The target is Dinitrogenase iron-molybdenum cofactor, from Mycoplasmatota, possibly a single domain of it.

Target sequence: MKIALTCDHDMISEHFGHAPYFGIYEVKDNKYKLIEMIKSPGHQPGSLPKFLNELGINTLISGNMGDGAFRLFKEFGIEVIVGAKGRLDDVLKAFANGTLKSNNHVCTEHQHHHDHQH

Starting minibinder sequence: SRYARLHRRLTRRFRRLQRRFLREARRRRKPQRDVDRVETKRAFAEALASQTDVDDEESYEDFRRAYRAFRRAFREFLR

Folding the sequences together gives this model.
Amino acid sequence: MKIALTCDHDMISEHFGHAPYFGIYEVKDNKYKLIEMIKSPGHQPGSLPKFLNELGINTLISGNMGDGAFRLFKEFGIEVIVGAKGRLDDVLKAFANGTLKSNNHVCTEHQHHHDHQH
Amino acid sequence: SRYARLHRRLTRRFRRLQRRFLREARRRRKPQRDVDRVETKRAFAEALASQTDVDDEESYEDFRRAYRAFRRAFREFLR
């Protein structure tokens, strides 16, 4: 299966929209292999989910994510693991072993909380 | 493990090369396109260098290939 991670150096990027890179990995047989590190194409609301959908990924593993982006991934049929943090290697091992859990809490942009709390 | 030791040794080489690149990128004031070309290779190699528990030949060879790609791109950058 092909997955994407939000990457900032060797760590999960804490905010989906601010990720400098997306790491594209193949996951098979409890193993993972890096296929490509893609520099983010720059961000406008909604542009990153469309870009990632065109890469043909099955799953996105991300830090915090806004409700709009999460909804678009759902519409595209891309599974999203939200609230991941820590080292890429640790997150990838947990995903490949089936122990990585999604945080179902996503940020709302207008009515839930202030942006700088993310 | 033999590949764990080889991986750690190559990681030290990678970190030294990375430091040289970052220093030269500031010093030389090359167009951002030229910096980005090397930086993409550096980012790929960094992700592999950061893997722990590397214990097989294929994983080590992938890292070695990525390191060499970064090194080649950096050498071209210096010309």

Every structure and binding outcome described here was computed, and none was measured.

## Step 1: p.Thr40Glu and p.Ala43Arg

Both mutations fell in the binder's second helix, where Thr40 grazed the target's Tyr21 and Met37, and Ala43 rested against Tyr21. The pair was predicted to be strongly deleterious and was dropped. No reliable pose emerged. Longer, charged side chains may fit poorly beside Tyr21, though neither mutation could be blamed alone.

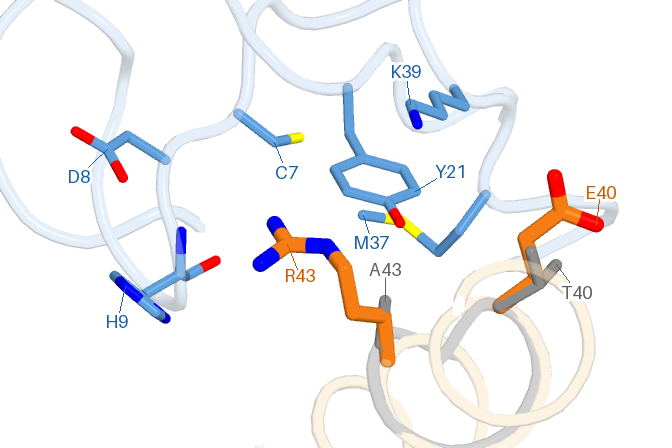
Mutations p.Thr40Glu and p.Ala43Arg near the target's Tyr21 and Met37, with old side chains gray, new ones orange and target residues blue. Each close-up shows one of several predicted models, with close polar atoms joined by dashes; some don't hold up in repeat predictions, and the text doesn't count them.

## Step 2: p.Ala47Val

The binder's Ala47, in the same helix, only brushed the target's Tyr25, Leu34 and Met37. With valine there, the design underperformed the start in silico by a wide margin and was discarded. It could not be placed confidently on the target, leaving no contacts to explain the result.

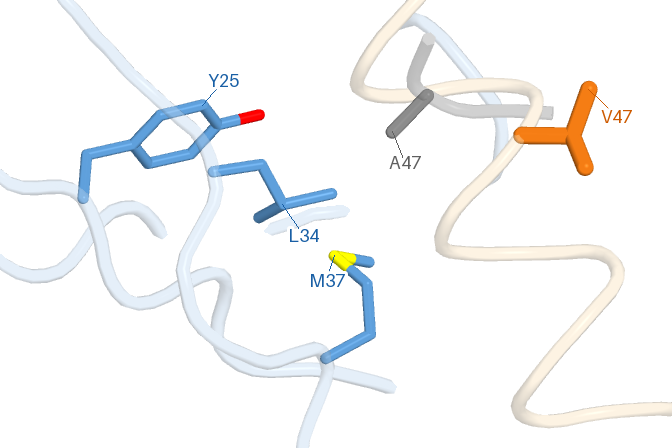
Mutation p.Ala47Val overlaid on the earlier pose, with the target's Tyr25, Leu34 and Met37.

## Step 3: p.Glu46Lys and p.Glu58Arg

The binder's Glu46, in helix 2, lay against the target's His9 and hydrogen-bonded to it, while Glu58, in helix 3, formed a salt bridge with the target's Lys33. Reversing both charges made the design far less likely to bind, by the model, and neither mutation was kept. The pose was uncertain. Arg58 might have been repelled by Lys33, but its effect was not separated from that of Lys46.

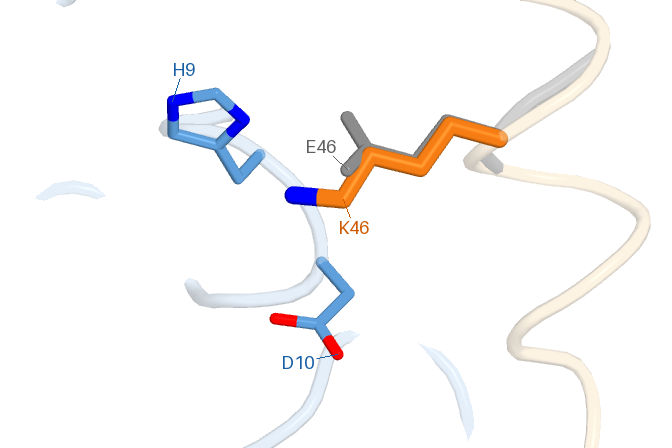
Mutation p.Glu46Lys overlaid on the earlier pose, with the target's His9 and Asp10.

## Step 4: p.Gln51Ile and p.Thr52Met

In the binder's loop after helix 2, Gln51 leaned on the target's Tyr32, and Thr52 made backbone and side-chain hydrogen bonds with the target's Asp89 and Lys93. The double mutant was far inferior by the score, so the start remained the running best. No dependable pose was found. Two nonpolar side chains may have suited this charged edge poorly.

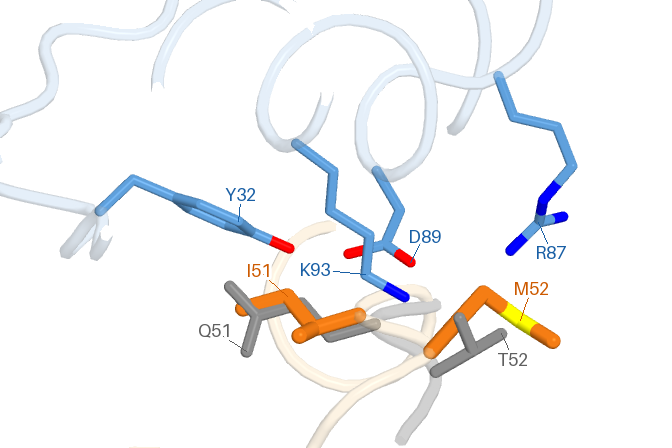
Mutations p.Gln51Ile and p.Thr52Met overlaid on the earlier pose, with the target's Tyr32, Asp89 and Lys93.

## Step 5: p.Glu46Leu

This step changed only the binder's Glu46, which touched and hydrogen-bonded to the target's His9. Leucine was predicted to improve binding, and the variant became the running best. Leu46 gave up the hydrogen bond but stayed against His9, and the binder's Asp36 gained close contact with the target's Lys39. A nonpolar side chain probably covered the histidine ring without the cost of stripping water from a charge.

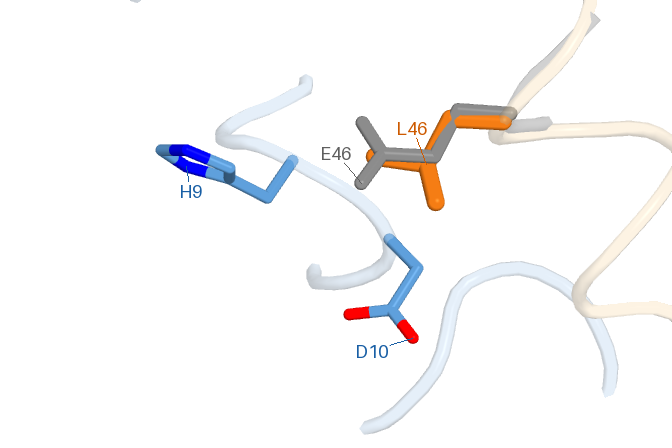
Mutation p.Glu46Leu with the target's His9 and Asp10.

## Step 6: p.Phe44Lys and p.Ala47Val

The binder's Phe44, in helix 2, lay across the target strand from Leu34 to Met37, and Ala47 skimmed the target's Tyr25 and Leu34. Together the mutations were predicted to be neutral and were not adopted.

Lys44 touched Met37 and hydrogen-bonded to the backbone of the target's Ile35, while Val47 nestled against the target's Leu34, Met37 and Leu88. The binder's Gln51 gained a hydrogen bond to Tyr25, but its Ser50 and Thr52 lost some of theirs. Gains and losses may have cancelled.

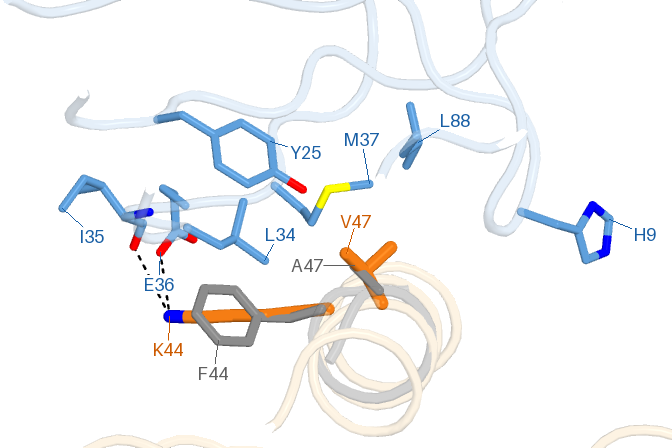
Mutations p.Phe44Lys and p.Ala47Val with the target's Leu34, Ile35, Met37 and Leu88.

## Step 7: p.Phe44Lys

Here the binder's Phe44, covering the target's Leu34, Ile35, Glu36 and Met37, was replaced on its own. The mutation was predicted to impair binding severely and was rejected.

Lys44 again reached Met37 and the Ile35 backbone, and added a salt bridge with Glu36. However, it left Leu34, and the binder's Asp62 lost its salt bridge with the target's Lys33. Polar contacts apparently could not replace the ring's nonpolar cover. The comparison with step 6 suggested that Val47 had made up for that loss.

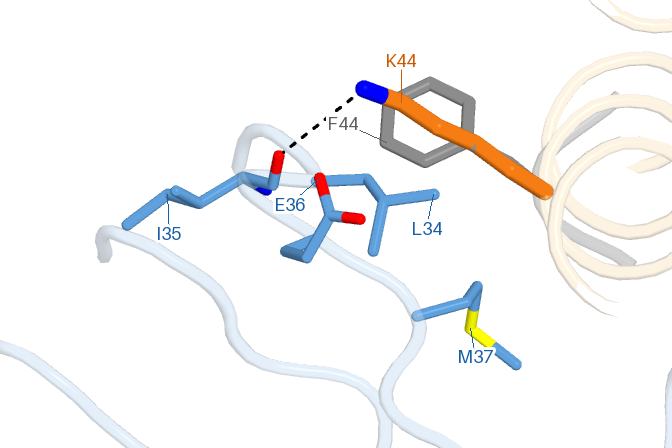
Mutation p.Phe44Lys with the target's Leu34, Ile35, Glu36 and Met37.

## Step 8: p.Ala47Val and p.Asp62Tyr

The binder's Ala47 made only glancing contact with the target's Tyr25 and Leu34, and Asp62, in helix 3, was salt-bridged to the target's Lys33. This variant outperformed the running best in silico, and both mutations were carried forward.

Val47 settled against the target's Leu34, Met37 and Leu88, while Tyr62 lay along Lys33 and hydrogen-bonded to the Leu34 backbone. The added nonpolar contact plausibly outweighed the losses, which included both salt bridges to Lys33 and the hydrogen bond from the binder's Ser50 to the target's Asp10. Neither mutation could take sole credit, and step 2 indicated that valine's effect depended on the surrounding sequence.

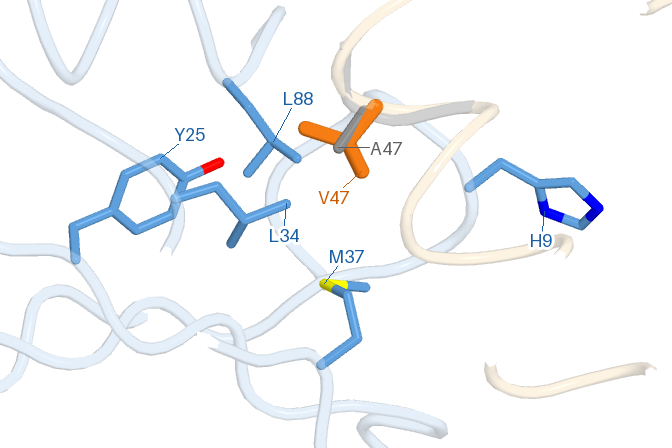
Mutation p.Ala47Val with the target's Leu34, Met37 and Leu88.

## Step 9: p.Leu46Ser and p.Ser50Ala

The binder's Leu46 covered the target's His9. A helical turn further on, Ser50 touched the target's Asp10 and shared a backbone hydrogen bond with the target's Arg87. Shrinking both was predicted to be highly deleterious, and the running best stood. The model gave no trustworthy pose. Serine was perhaps too small and polar to cover His9, although losing the Ser50 hydroxyl could also have mattered.

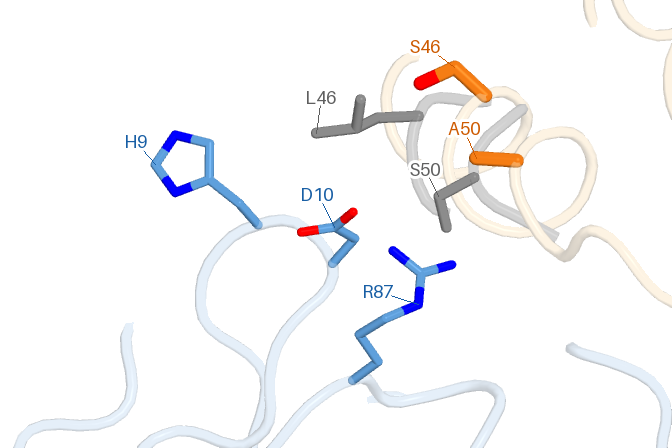
Mutations p.Leu46Ser and p.Ser50Ala overlaid on the earlier pose, with the target's His9, Asp10 and Arg87.

## Step 10: p.Leu46Glu

The binder's Leu46, resting on the target's His9, was returned to its original glutamate. By the model, the revertant was much less likely to bind, so leucine stayed. No convincing pose remained. The result agreed with step 5 and supported the inference that His9 prefers a nonpolar partner to an acidic one.

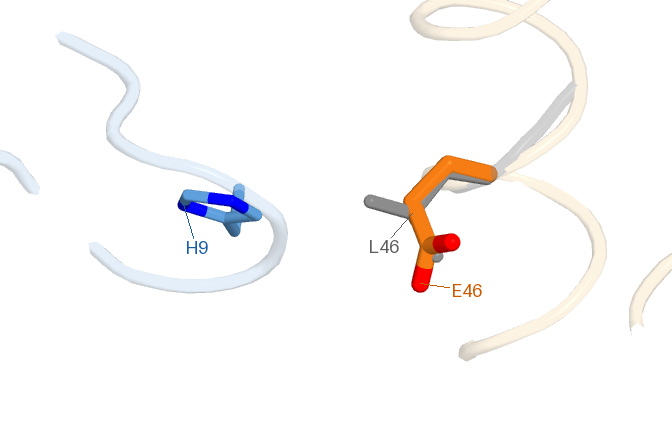
Mutation p.Leu46Glu overlaid on the earlier pose, with the target's His9.

## Step 11: p.Arg42Met

The binder's Arg42, in helix 2, had no lasting contact with the target. Methionine there was predicted to be beneficial and entered the running best. Met42 made no lasting contact either, though the binder's Asp36 regained the close contact with the target's Lys39 that it had lost in step 8. The contacts did not clearly explain the gain, which may have been an indirect effect on the helix.

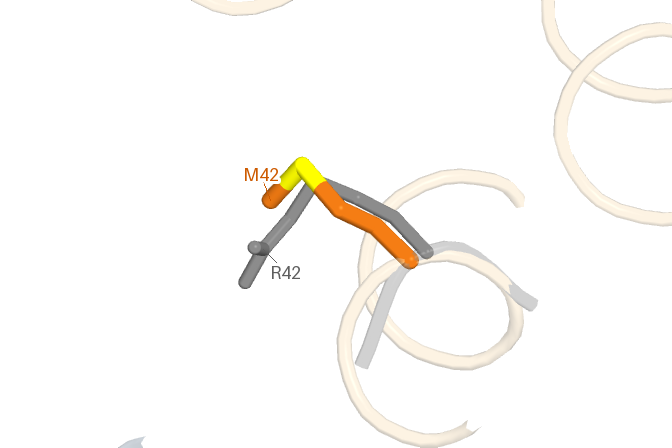
Mutation p.Arg42Met, with no target residue near enough to be drawn.

## Step 12: p.Phe44Ile and p.Leu48Ile

The binder's Phe44 spanned the target's Leu34 to Met37, and Leu48, a turn along helix 2, also pressed on Leu34. The double isoleucine variant badly underperformed in silico and was set aside.

Ile44 reached only Met37, and Ile48 had no stable contact. The binder's Val47 also came off Leu34, and its Tyr62 off the target's Lys33. Being hydrophobic was seemingly not enough: isoleucine branches close to the backbone and may have had the wrong shape at either position or both.

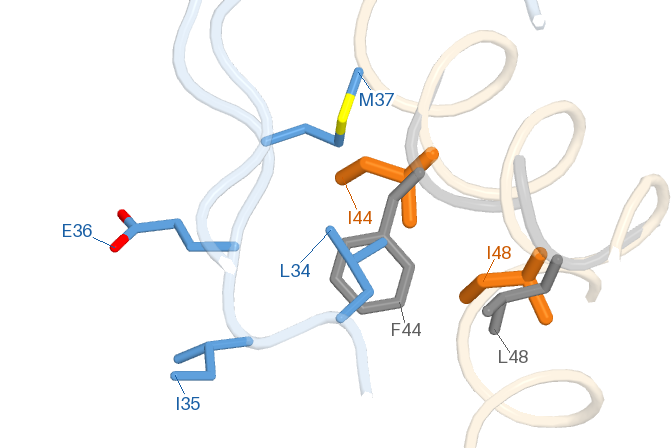
Mutations p.Phe44Ile and p.Leu48Ile with the target's Leu34, Ile35, Glu36 and Met37.

## Step 13: p.Glu39Thr and p.Ser50Arg

In the binder's helix 2, Glu39 lightly touched the target's Tyr21 and Lys39, while Ser50 met the target's Asp10 and had a backbone hydrogen bond with Arg87. The pair was inferior by the score and was not retained.

Thr39 hydrogen-bonded to Tyr21. Arg50 kept the serine's contacts and added a salt bridge with Asp10, but brought its positive charge close to Arg87. That repulsion, or removing an acid near Lys39, may have outweighed the new bonds.

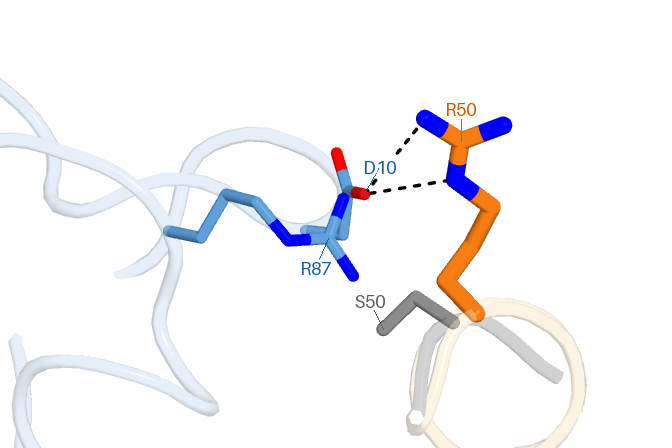
Mutation p.Ser50Arg with the target's Asp10 and Arg87.

## Step 14: p.Phe44Met

The binder's Phe44, lying over the target's Leu34, Ile35, Glu36 and Met37, became methionine. The mutation was predicted to be neutral, and phenylalanine was kept. Met44 lost Ile35 and Glu36 but held both Leu34 and Met37, and the binder's Ala43 gained contact with Met37. Since lysine and isoleucine had both lost Leu34, reaching that residue seemed to matter more than being aromatic.

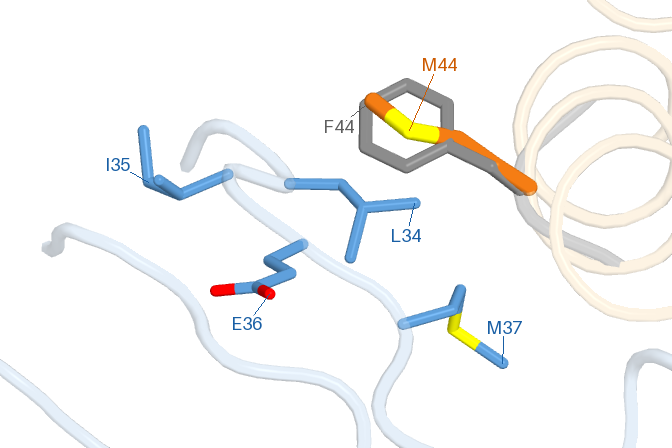
Mutation p.Phe44Met with the target's Leu34, Ile35, Glu36 and Met37.

## Step 15: p.Ala43Lys

The binder's Ala43 sat against the target's Tyr21. Lysine in its place was predicted to impair binding and was not taken forward. Lys43 still touched Tyr21, and the binder's Glu39 gained a hydrogen bond to that tyrosine, so the contacts offered no clear cause. A long, positive side chain may be costly here, which would also fit step 1.

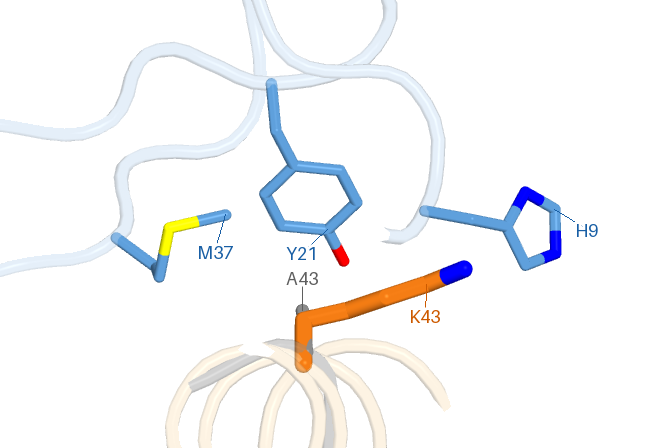
Mutation p.Ala43Lys with the target's His9, Tyr21 and Met37.

## Step 16: p.Asp36Phe and p.Thr52Arg

The binder's Asp36, in helix 2, lay against the target's Lys39 in a salt bridge, and the loop residue Thr52 hydrogen-bonded to the target's Asp89 and Lys93. The variant was about level by the score, leaving the running best unchanged.

Phe36 touched Lys39 without the salt bridge. Arg52 kept the backbone hydrogen bond to Asp89 and traded threonine's other bonds for a salt bridge with the target's Asp90, while lying against the like-charged Arg87. These exchanges may have roughly balanced.

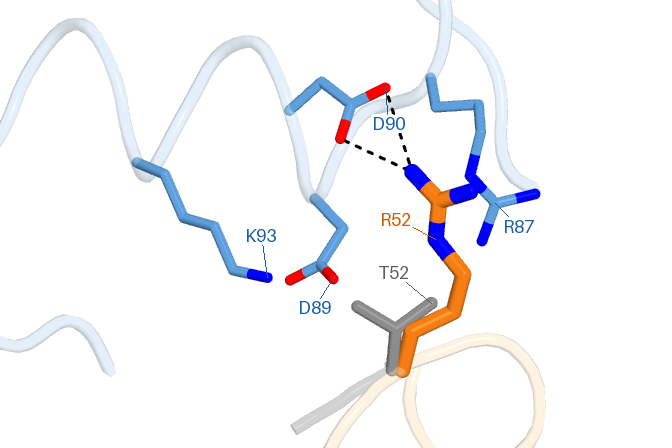
Mutation p.Thr52Arg with the target's Arg87, Asp89, Asp90 and Lys93.

## The final design

The best design overall came from step 11 and carried p.Arg42Met, p.Glu46Leu, p.Ala47Val and p.Asp62Tyr. It was far superior to the start by the score, with a confidently predicted interface.

Final sequence: SRYARLHRRLTRRFRRLQRRFLREARRRRKPQRDVDRVETKMAFALVLASQTDVDDEESYEYFRRAYRAFRRAFREFLR

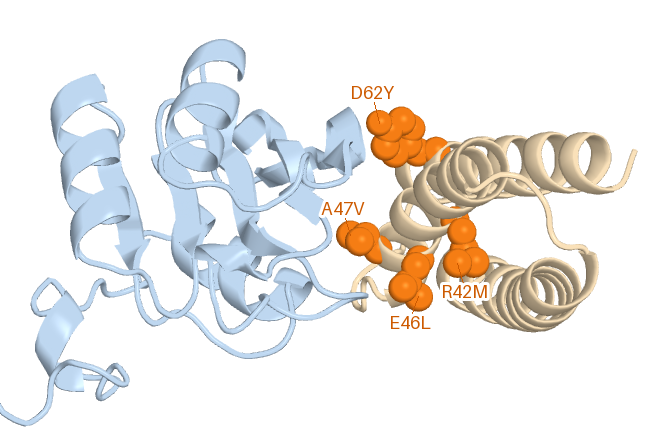
The whole final complex, with the target pale blue, the binder pale orange and side chains that differ from the start as orange spheres.

## What the predictions favored

The predictions favored nonpolar cover of the target's Leu34, Met37 and Leu88, supplied by the binder's Phe44, Val47 and Leu48. Position 44 did best with a hydrophobic side chain that reached both Leu34 and Met37, either phenylalanine or methionine. Val47 was context-dependent and entered together with Tyr62, which lay along the target's Lys33. Leucine was preferred at position 46 against the target's His9, alanine at 43 against Tyr21, and methionine at 42 away from the interface.

Around this core, the best design kept polar contacts from the binder's Asp36 to the target's Lys39, Ser50 to Arg87, Thr52 to Asp89 and Lys93, and Asp53 to Lys93, although none was tested alone.

The predictions argued against lysine at binder position 43, glutamate at 46, and lysine at 44 without Val47. From paired mutations, they more tentatively discouraged isoleucines at 44 and 48, nonpolar residues at 51 and 52, and arginine at 50. A new salt bridge or hydrogen bond was no reason to give up nonpolar cover of the target's Leu34.